# Nanobody designs against an Actinomycetes HNH endonuclease signature motif containing protein

Target sequence: MEFAPPQGHGRALVRVRRGQRQFREHLLAEQGQVCAFSGPAPERVLEAGHLYSYAQLGTHLRHGGLMLRRDIHRLFDDGMLSVSPSRLSVDVAPELARYPQYGRLHGQELHLRLRSEQVDWLAQHWQEHRATPM

Starting nanobody, numbered sequentially along the chain: EVQLVESGGGLVQAGGSLRLSCAASGFTFSIIMMTWYRQAPGKEREWVAAIFRSGGIRYADSVKGRFTISRDNSKNTVYLQMNSLKPEDTAVYYCNVLSATPSGEAYSYWGQGTQVTVSS

In silico complex, binder last:
Amino acid sequence: MEFAPPQGHGRALVRVRRGQRQFREHLLAEQGQVCAFSGPAPERVLEAGHLYSYAQLGTHLRHGGLMLRRDIHRLFDDGMLSVSPSRLSVDVAPELARYPQYGRLHGQELHLRLRSEQVDWLAQHWQEHRATPM
Amino acid sequence: EVQLVESGGGLVQAGGSLRLSCAASGFTFSIIMMTWYRQAPGKEREWVAAIFRSGGIRYADSVKGRFTISRDNSKNTVYLQMNSLKPEDTAVYYCNVLSATPSGEAYSYWGQGTQVTVSS
Repeated sequence: MEFAPPQGHGRALVRVRRGQRQFREHLLAEQGQVCAFSGPAPERVLEAGHLYSYAQLGTHLRHGGLMLRRDIHRLFDDGMLSVSPSRLSVDVAPELARYPQYGRLHGQELHLRLRSEQVDWLAQHWQEHRATPM
Repeated sequence: EVQLVESGGGLVQAGGSLRLSCAASGFTFSIIMMTWYRQAPGKEREWVAAIFRSGGIRYADSVKGRFTISRDNSKNTVYLQMNSLKPEDTAVYYCNVLSATPSGEAYSYWGQGTQVTVSS
């Protein structure tokens, strides 16, 4: 199930924003005021983070996101914070680990039980950002 | 030795169809997902479609409804059926496998690519 996709040039921005609000509301209702990586946080600092490239997919998938603290969301999008597809735990890039507030997250369980769709998207996120080419 | 071999590319008229294959061999560890990417000249590599160990399937918006990914486990092969092809689908198509190691790390393997050219 997916939220309403954008349509037409002149209306695409408005529909994108409406779909983003619905995406956030769904994630917040399902996951609560909790950053998936760092734990409880005030709603005003939490964002609905896509687990995939929205630009490439063109839609807001119902199970395609996590509630994330704003700084963690940026670090996730950059690949500096990720989820190990084999251990299903937080994985902190070495260059980020030197900052204690992020380094302590390494190896920790996420603050929610992942749906299979989320596990799949997290594996793709790992492929895009962290996997070592062989 | 791990090998990924893409085939099935070629020249086709707009509106036509092609079926790409990616034969995987030599994997001794768990395959987490198999993915098709494409790259047009002068552009960044673009994610196209993925099939996950779970059986989940996802498509990029630009190909949804026209492309179908599938897997034949008996042949260790993933396919990309491409219908209603457009000139903007012209690219080298790459197969990728994400596979877990015994240490629990996941590594990415790439094929050499197969050219798809869609003429108008």

All structures and binding effects described here were computed, and none was measured in a laboratory.

## S54T/Y59A/L98Y

With S54T/Y59A/L98Y, the nanobody was far less likely to bind, by the model, so the starting design remained the template. In CDR2, Ser54 had hydrogen-bonded to target Asp120, and Tyr59 had grazed target Leu57. CDR3 Leu98 had rested against target Ala123 and Trp126, where tyrosine may be too bulky. No reliable pose emerged to distinguish the mutations' effects.

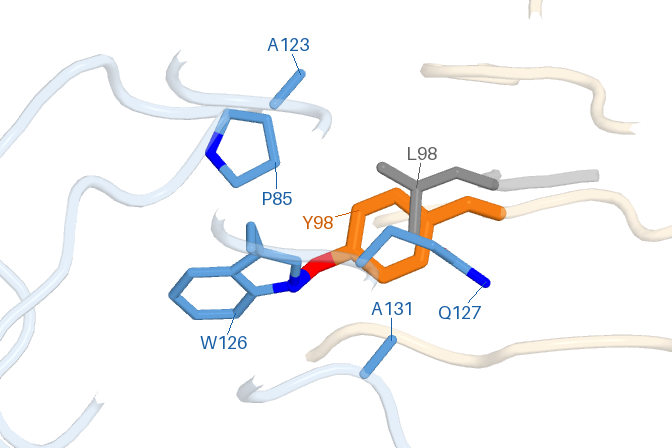
L98Y near target Pro85, Ala123 and Trp126, with the old side chain gray, the new one orange and target residues blue. Only one of the repeated predictions is pictured each time, with dashes for its possible hydrogen bonds; the text follows the consensus of the predictions, so the two can differ.

## I32T

I32T alone was predicted to destabilize the complex severely and was dropped. CDR1 Ile32 had packed against Pro85 in a target loop, and the mutant could not be placed with confidence. Threonine is smaller and more polar, which suggests that the proline ring needs a substantial nonpolar partner.

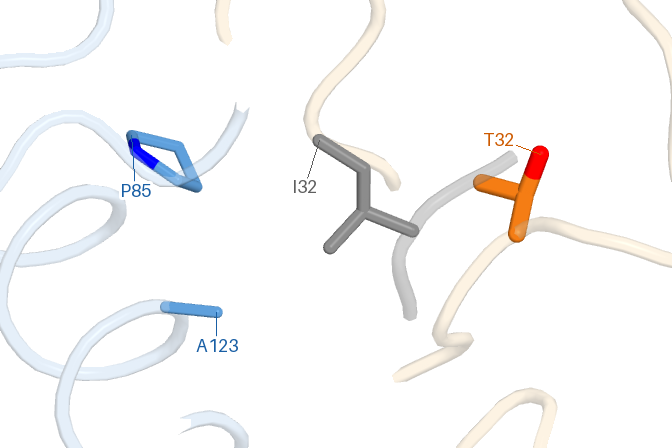
I32T, overlaid on the template's pose, near target Pro85 and Ala123.

## N96A/S103L/Y107D

The CDR3 mutations N96A/S103L/Y107D made binding much less likely, by the model, and were discarded. Asn96 had hydrogen-bonded to target Gln127, Ser103 had brushed target Arg87, and Tyr107 had lain against target Thr132 and Met134. Alanine cannot make that hydrogen bond and aspartate offers little packing surface, but without a dependable pose the cause stayed unclear.

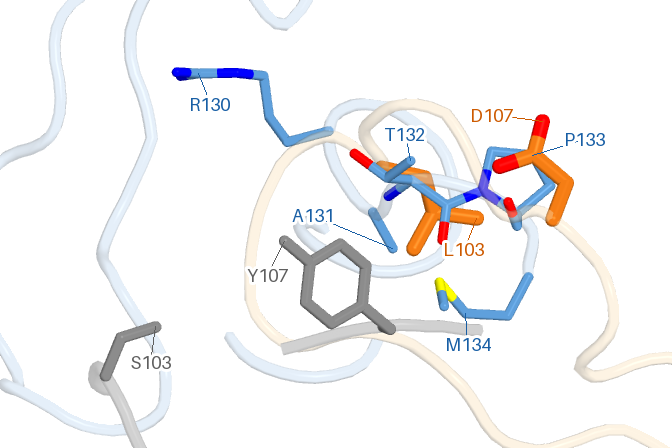
Y107D and S103L, overlaid on the template's pose, with target Thr132 and Met134.

## S54Y/S103Y/Y107W

S54Y/S103Y/Y107W was predicted to destabilize the complex greatly, leaving the template unchanged. Large rings replaced the serines beside target Asp120 and Arg87, and a bigger ring replaced Tyr107 near target Thr132 and Met134. Crowding was plausible, although the pose was too uncertain to confirm it.

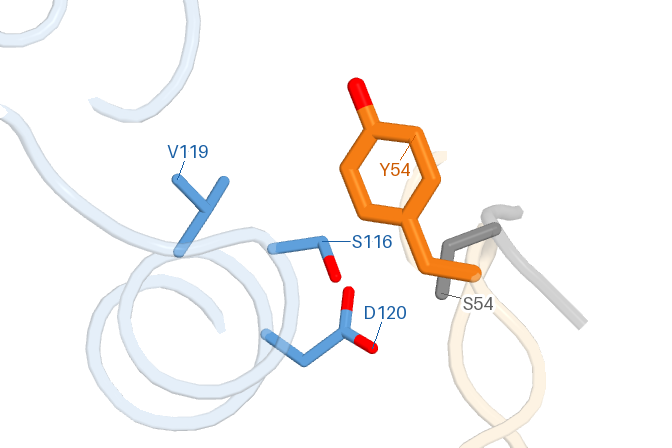
S54Y near target Ser116, Val119 and Asp120.

## G56N

G56N was predicted to stabilize the complex and gave a new template. CDR2 Gly56 had only skimmed target Asp120, whereas Asn56 hydrogen-bonded to it. An amide suits a carboxylate as a neutral donor. That gain apparently outweighed losses in CDR3: Asn96's hydrogen bond to target Gln127, Tyr107's packing on target Thr132, and Ser108's backbone bond to target Met134.

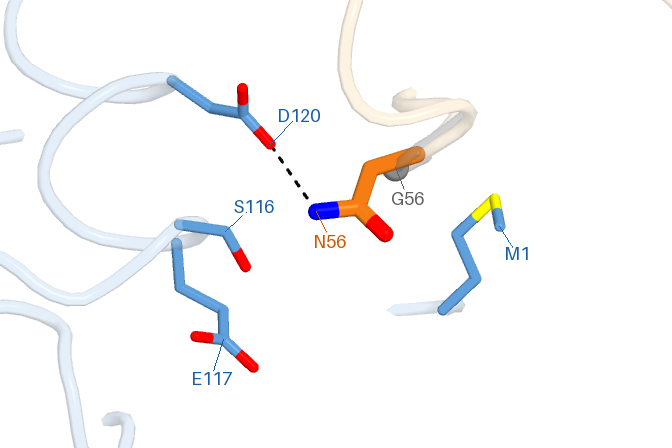
G56N near target Ser116, Glu117 and Asp120.

## S54V

The S54V design was less likely to bind, by the model, and was set aside. Ser54 had hydrogen-bonded to target Asp120, while valine, which has no hydroxyl, made no lasting contact. This single mutation suggested that the serine's bond mattered even with Asn56 engaging the same aspartate.

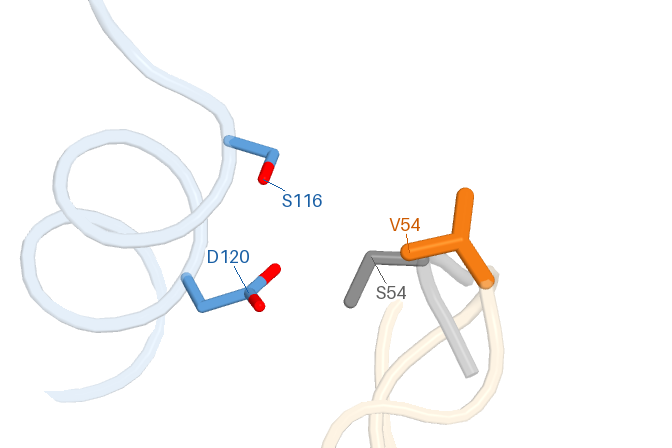
S54V near target Ser116 and Asp120.

## I57F/Y107W/S108R

Together, I57F/Y107W/S108R were predicted to destabilize the complex and were not kept. Binder position 57 still lacked steady contact, and Trp107 grazed target Thr132 as tyrosine had. Arg108 replaced serine's hydrogen bond to target Gln127 with one to that residue's backbone, packed against target Gln127 and Ala131, and formed backbone bonds with target Thr132 and Met134. Framework Tyr37 also bonded to target Gln127. These added contacts did not explain the decline.

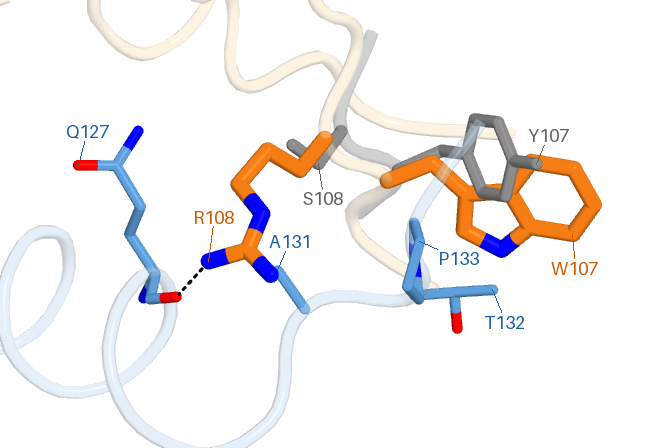
S108R and Y107W near target Gln127, Ala131 and Thr132.

## R58N/A106P/Y107E

By the model, R58N/A106P/Y107E was more likely to bind, and it became the template. CDR2 Asn58 kept arginine's packing against target Trp121 and added a hydrogen bond to target Gln124. Pro106 retained alanine's contacts with target Pro85 and Trp126 and also reached target Ser86, perhaps stiffening CDR3. Glu107 made no steady contact.

Elsewhere, Phe52 gained packing against target Gln124, and Asn56 bonded to target Ser116. No one mutation could be credited.

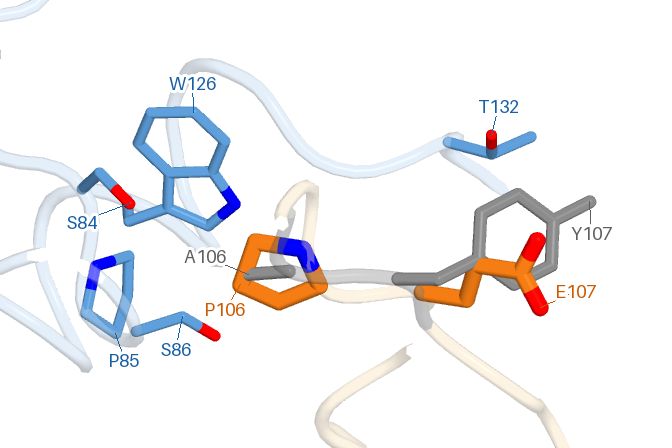
A106P and Y107E with target Pro85, Ser86, Trp126 and Thr132.

## M33Q/S54H/N58K

M33Q/S54H/N58K was rejected after a large predicted destabilization. CDR1 Met33 had spanned Ala123, Gln124 and Gln127 on the target helix, while Gln33 only hydrogen-bonded to target Gln124. His54 traded the bond to target Asp120 for packing against target Ser116 and Val119. Lys58 stayed on target Trp121 but lost the bond to target Gln124.

Binder Arg53 gained a bond to target Pro85's backbone, and Trp47 lost one to target Gln56. The new contacts apparently compensated poorly for the old.

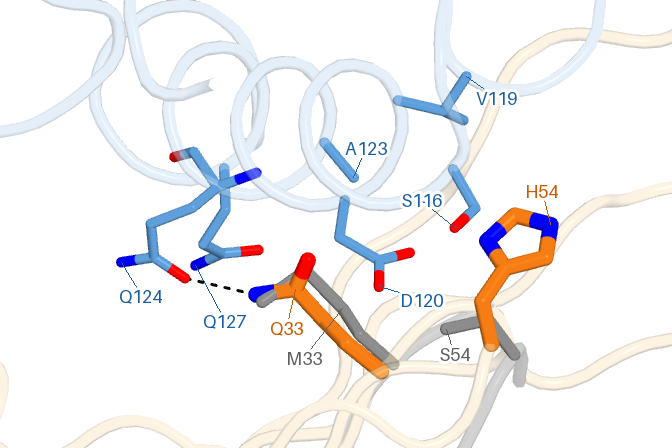
M33Q and S54H along target Ser116, Asp120, Ala123, Gln124 and Gln127.

## S30G/A100T/P102S

S30G/A100T/P102S left the nanobody about as likely to bind, by the model, so the template stood. Binder positions 30 and 102 had no steady target contact before or after. CDR3 Thr100 packed against target Ser86, which alanine had barely reached, while Asn56 lost its bond to target Ser116. These changes may have offset each other.

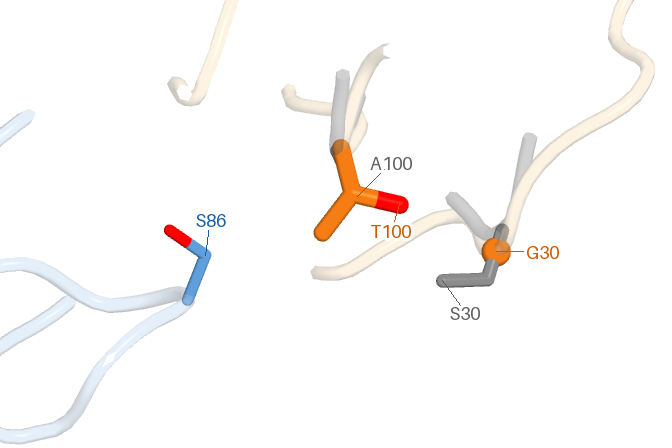
A100T and S30G, with target Ser86.

## N56D/N58R/T101D

N56D/N58R/T101D was predicted to destabilize the complex sharply and went no further. Asn56 had bonded to target Ser116 and Asp120, whereas Asp56 put a negative charge near that aspartate, making repulsion a likely cause. Arg58 preserved the contacts with target Trp121 and Gln124, and binder position 101 still had no steady partner.

In the framework, Tyr37 lost its contacts with target Glu128, and Trp47 its bond to target Gln56. New bonds from Asn96 to target Gln127 and from Ser103's backbone to target Arg87 did not rescue the design.

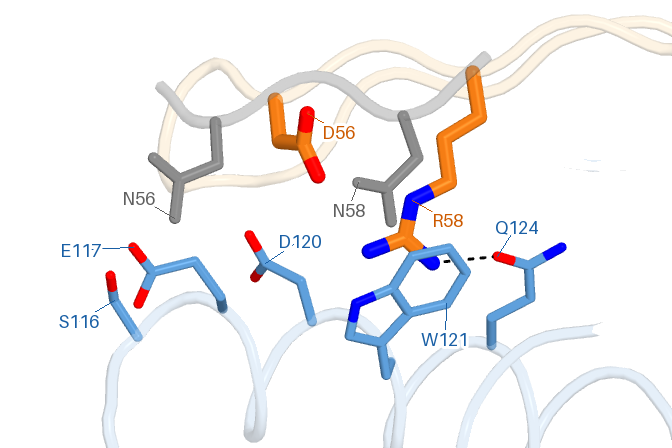
N58R and N56D near target Ser116, Asp120, Trp121 and Gln124.

## F52S/A100M/P106S

The model found F52S/A100M/P106S far less likely to bind, and it was abandoned. CDR2 Ser52 bonded to target Asp120 but lost phenylalanine's packing against target Gln124. Met100 packed against target Ser86. Ser106 kept target Pro85 and hydrogen-bonded to target Ser86, but lost proline's contact with target Trp126.

Met33 also left target Ala123, while Tyr37 and Asn58 lost their bonds to target Glu128 and Gln124, respectively. Small polar side chains seemed poor substitutes for the two rings.

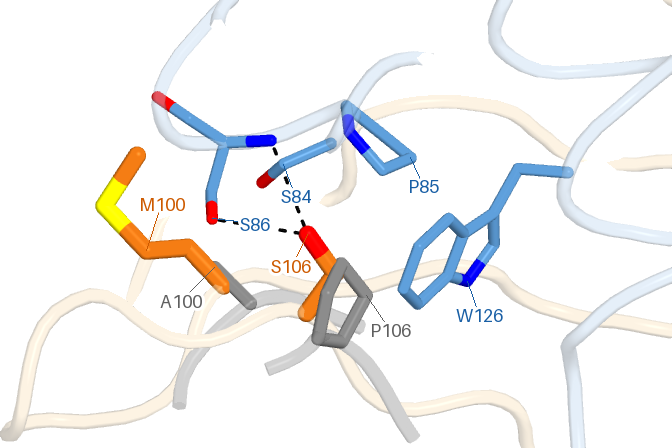
P106S and A100M near target Pro85, Ser86 and Trp126.

## F52R/S54N/G104P

For F52R/S54N/G104P, the prediction was a strongly destabilized complex with no trustworthy pose, and the template was retained. The mutations removed Phe52's ring from target Asp120 and Gln124, and Ser54's hydroxyl from target Asp120. Gly104's backbone had bonded to target Ser86, an arrangement that proline's restricted backbone might prevent.

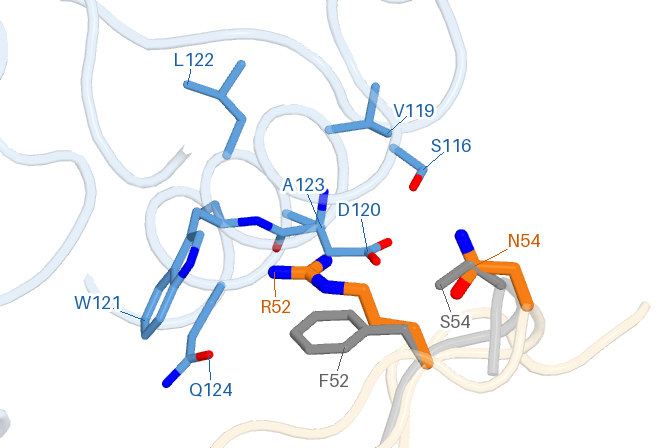
F52R and S54N, overlaid on the template's pose, near target Asp120 and Gln124.

## L98A/G104Y/S108T

Another discarded design, L98A/G104Y/S108T, was much less likely to bind, by the model. Leu98 had packed against target Trp126, Gly104's backbone had bonded to target Ser86, and Ser108 had bonded to target Gln127. Lost packing or reduced CDR3 flexibility could have been responsible, but no credible pose resulted.

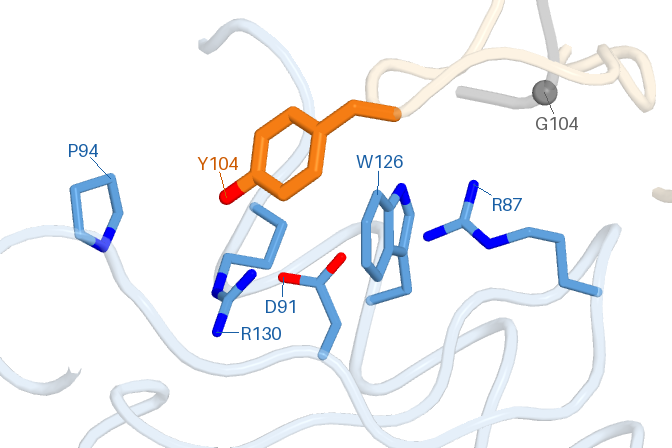
G104Y, overlaid on the template's pose, near target Arg87, Trp126 and Arg130.

## I32R/M33A/S108Y

I32R/M33A/S108Y was predicted to destabilize the complex heavily and was not adopted. The binding arrangement was uncertain, but the mutations brought charge to Ile32's place against target Pro85, shortened Met33 along target Ala123, Gln124 and Gln127, and added bulk where Ser108 had bonded to target Gln127. Any of these could have contributed.

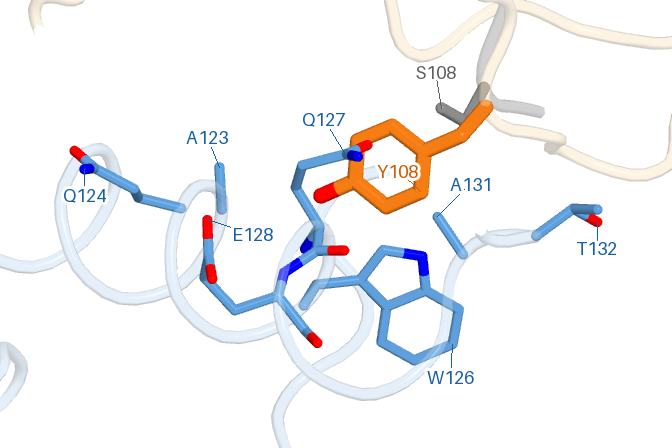
S108Y, overlaid on the template's pose, near target Trp126, Gln127 and Ala131.

## S30G/S99R/A100T

S30G/S99R/A100T was predicted to stabilize the complex and was carried forward. Gly30 made no steady contact, and Arg99, unlike serine, brushed target Ser86. Thr100 both packed against and hydrogen-bonded to target Ser86, and Leu98 gained packing against target Pro85. Because S30G/A100T had been neutral alongside P102S, the gain may have depended on adding Arg99, keeping Pro102, or both.

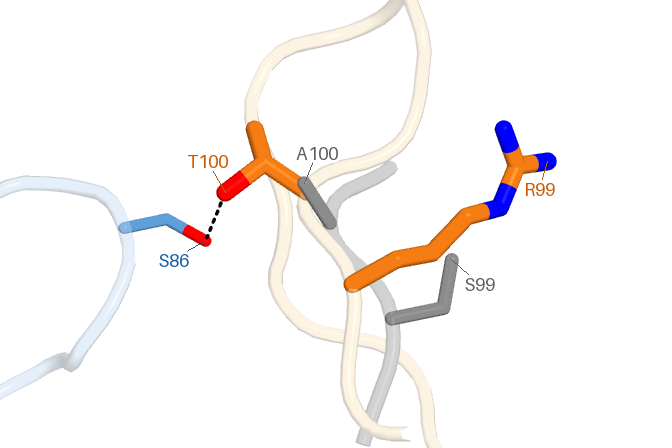
A100T and S99R near target Ser86.

## The resulting nanobody

The best design carried S30G/G56N/R58N/S99R/A100T/A106P/Y107E. By the model, it was far more likely to bind than the starting nanobody, and its interface was confidently predicted.

Final sequence: EVQLVESGGGLVQAGGSLRLSCAASGFTFGIIMMTWYRQAPGKEREWVAAIFRSGNINYADSVKGRFTISRDNSKNTVYLQMNSLKPEDTAVYYCNVLRTTPSGEPESYWGQGTQVTVSS

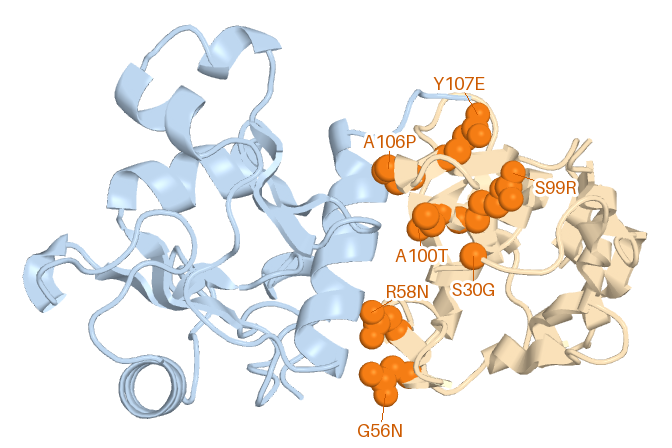
The whole final complex, with the target pale blue, the binder pale orange and side chains that differ from the start shown as orange spheres.

## What the predictions favored

Along the target helix, the predictions favored compact, neutral hydrogen-bond donors: binder Ser54 and Asn56 for target Asp120, Asn58 for target Gln124, and Ser108 for target Gln127. Binder Met33 and Phe52 supplied nonpolar packing beside them.

Around target Pro85 and Trp126, the favored side chains were nonpolar: binder Ile32, Leu98 and Pro106. Binder Thr100 offered target Ser86 a hydroxyl, and Glu105 formed a salt bridge with target Arg87. The framework contributed too, with Tyr37 bonding to target Glu128, Trp47 against target Leu57 and Gln124, and Arg45, Tyr94 and Trp110 against target Met134.

Single mutations gave the clearest predicted preferences, which were to keep binder Ile32 and Ser54 and to use Asn56. With less certainty, the predictions argued against negative charge near target Asp120, shrinking binder positions 33, 52 or 98, replacing Gly104, and enlarging Ser108. Extra hydrogen bonds alone did not make a design more likely to bind in the model, particularly when they displaced packing.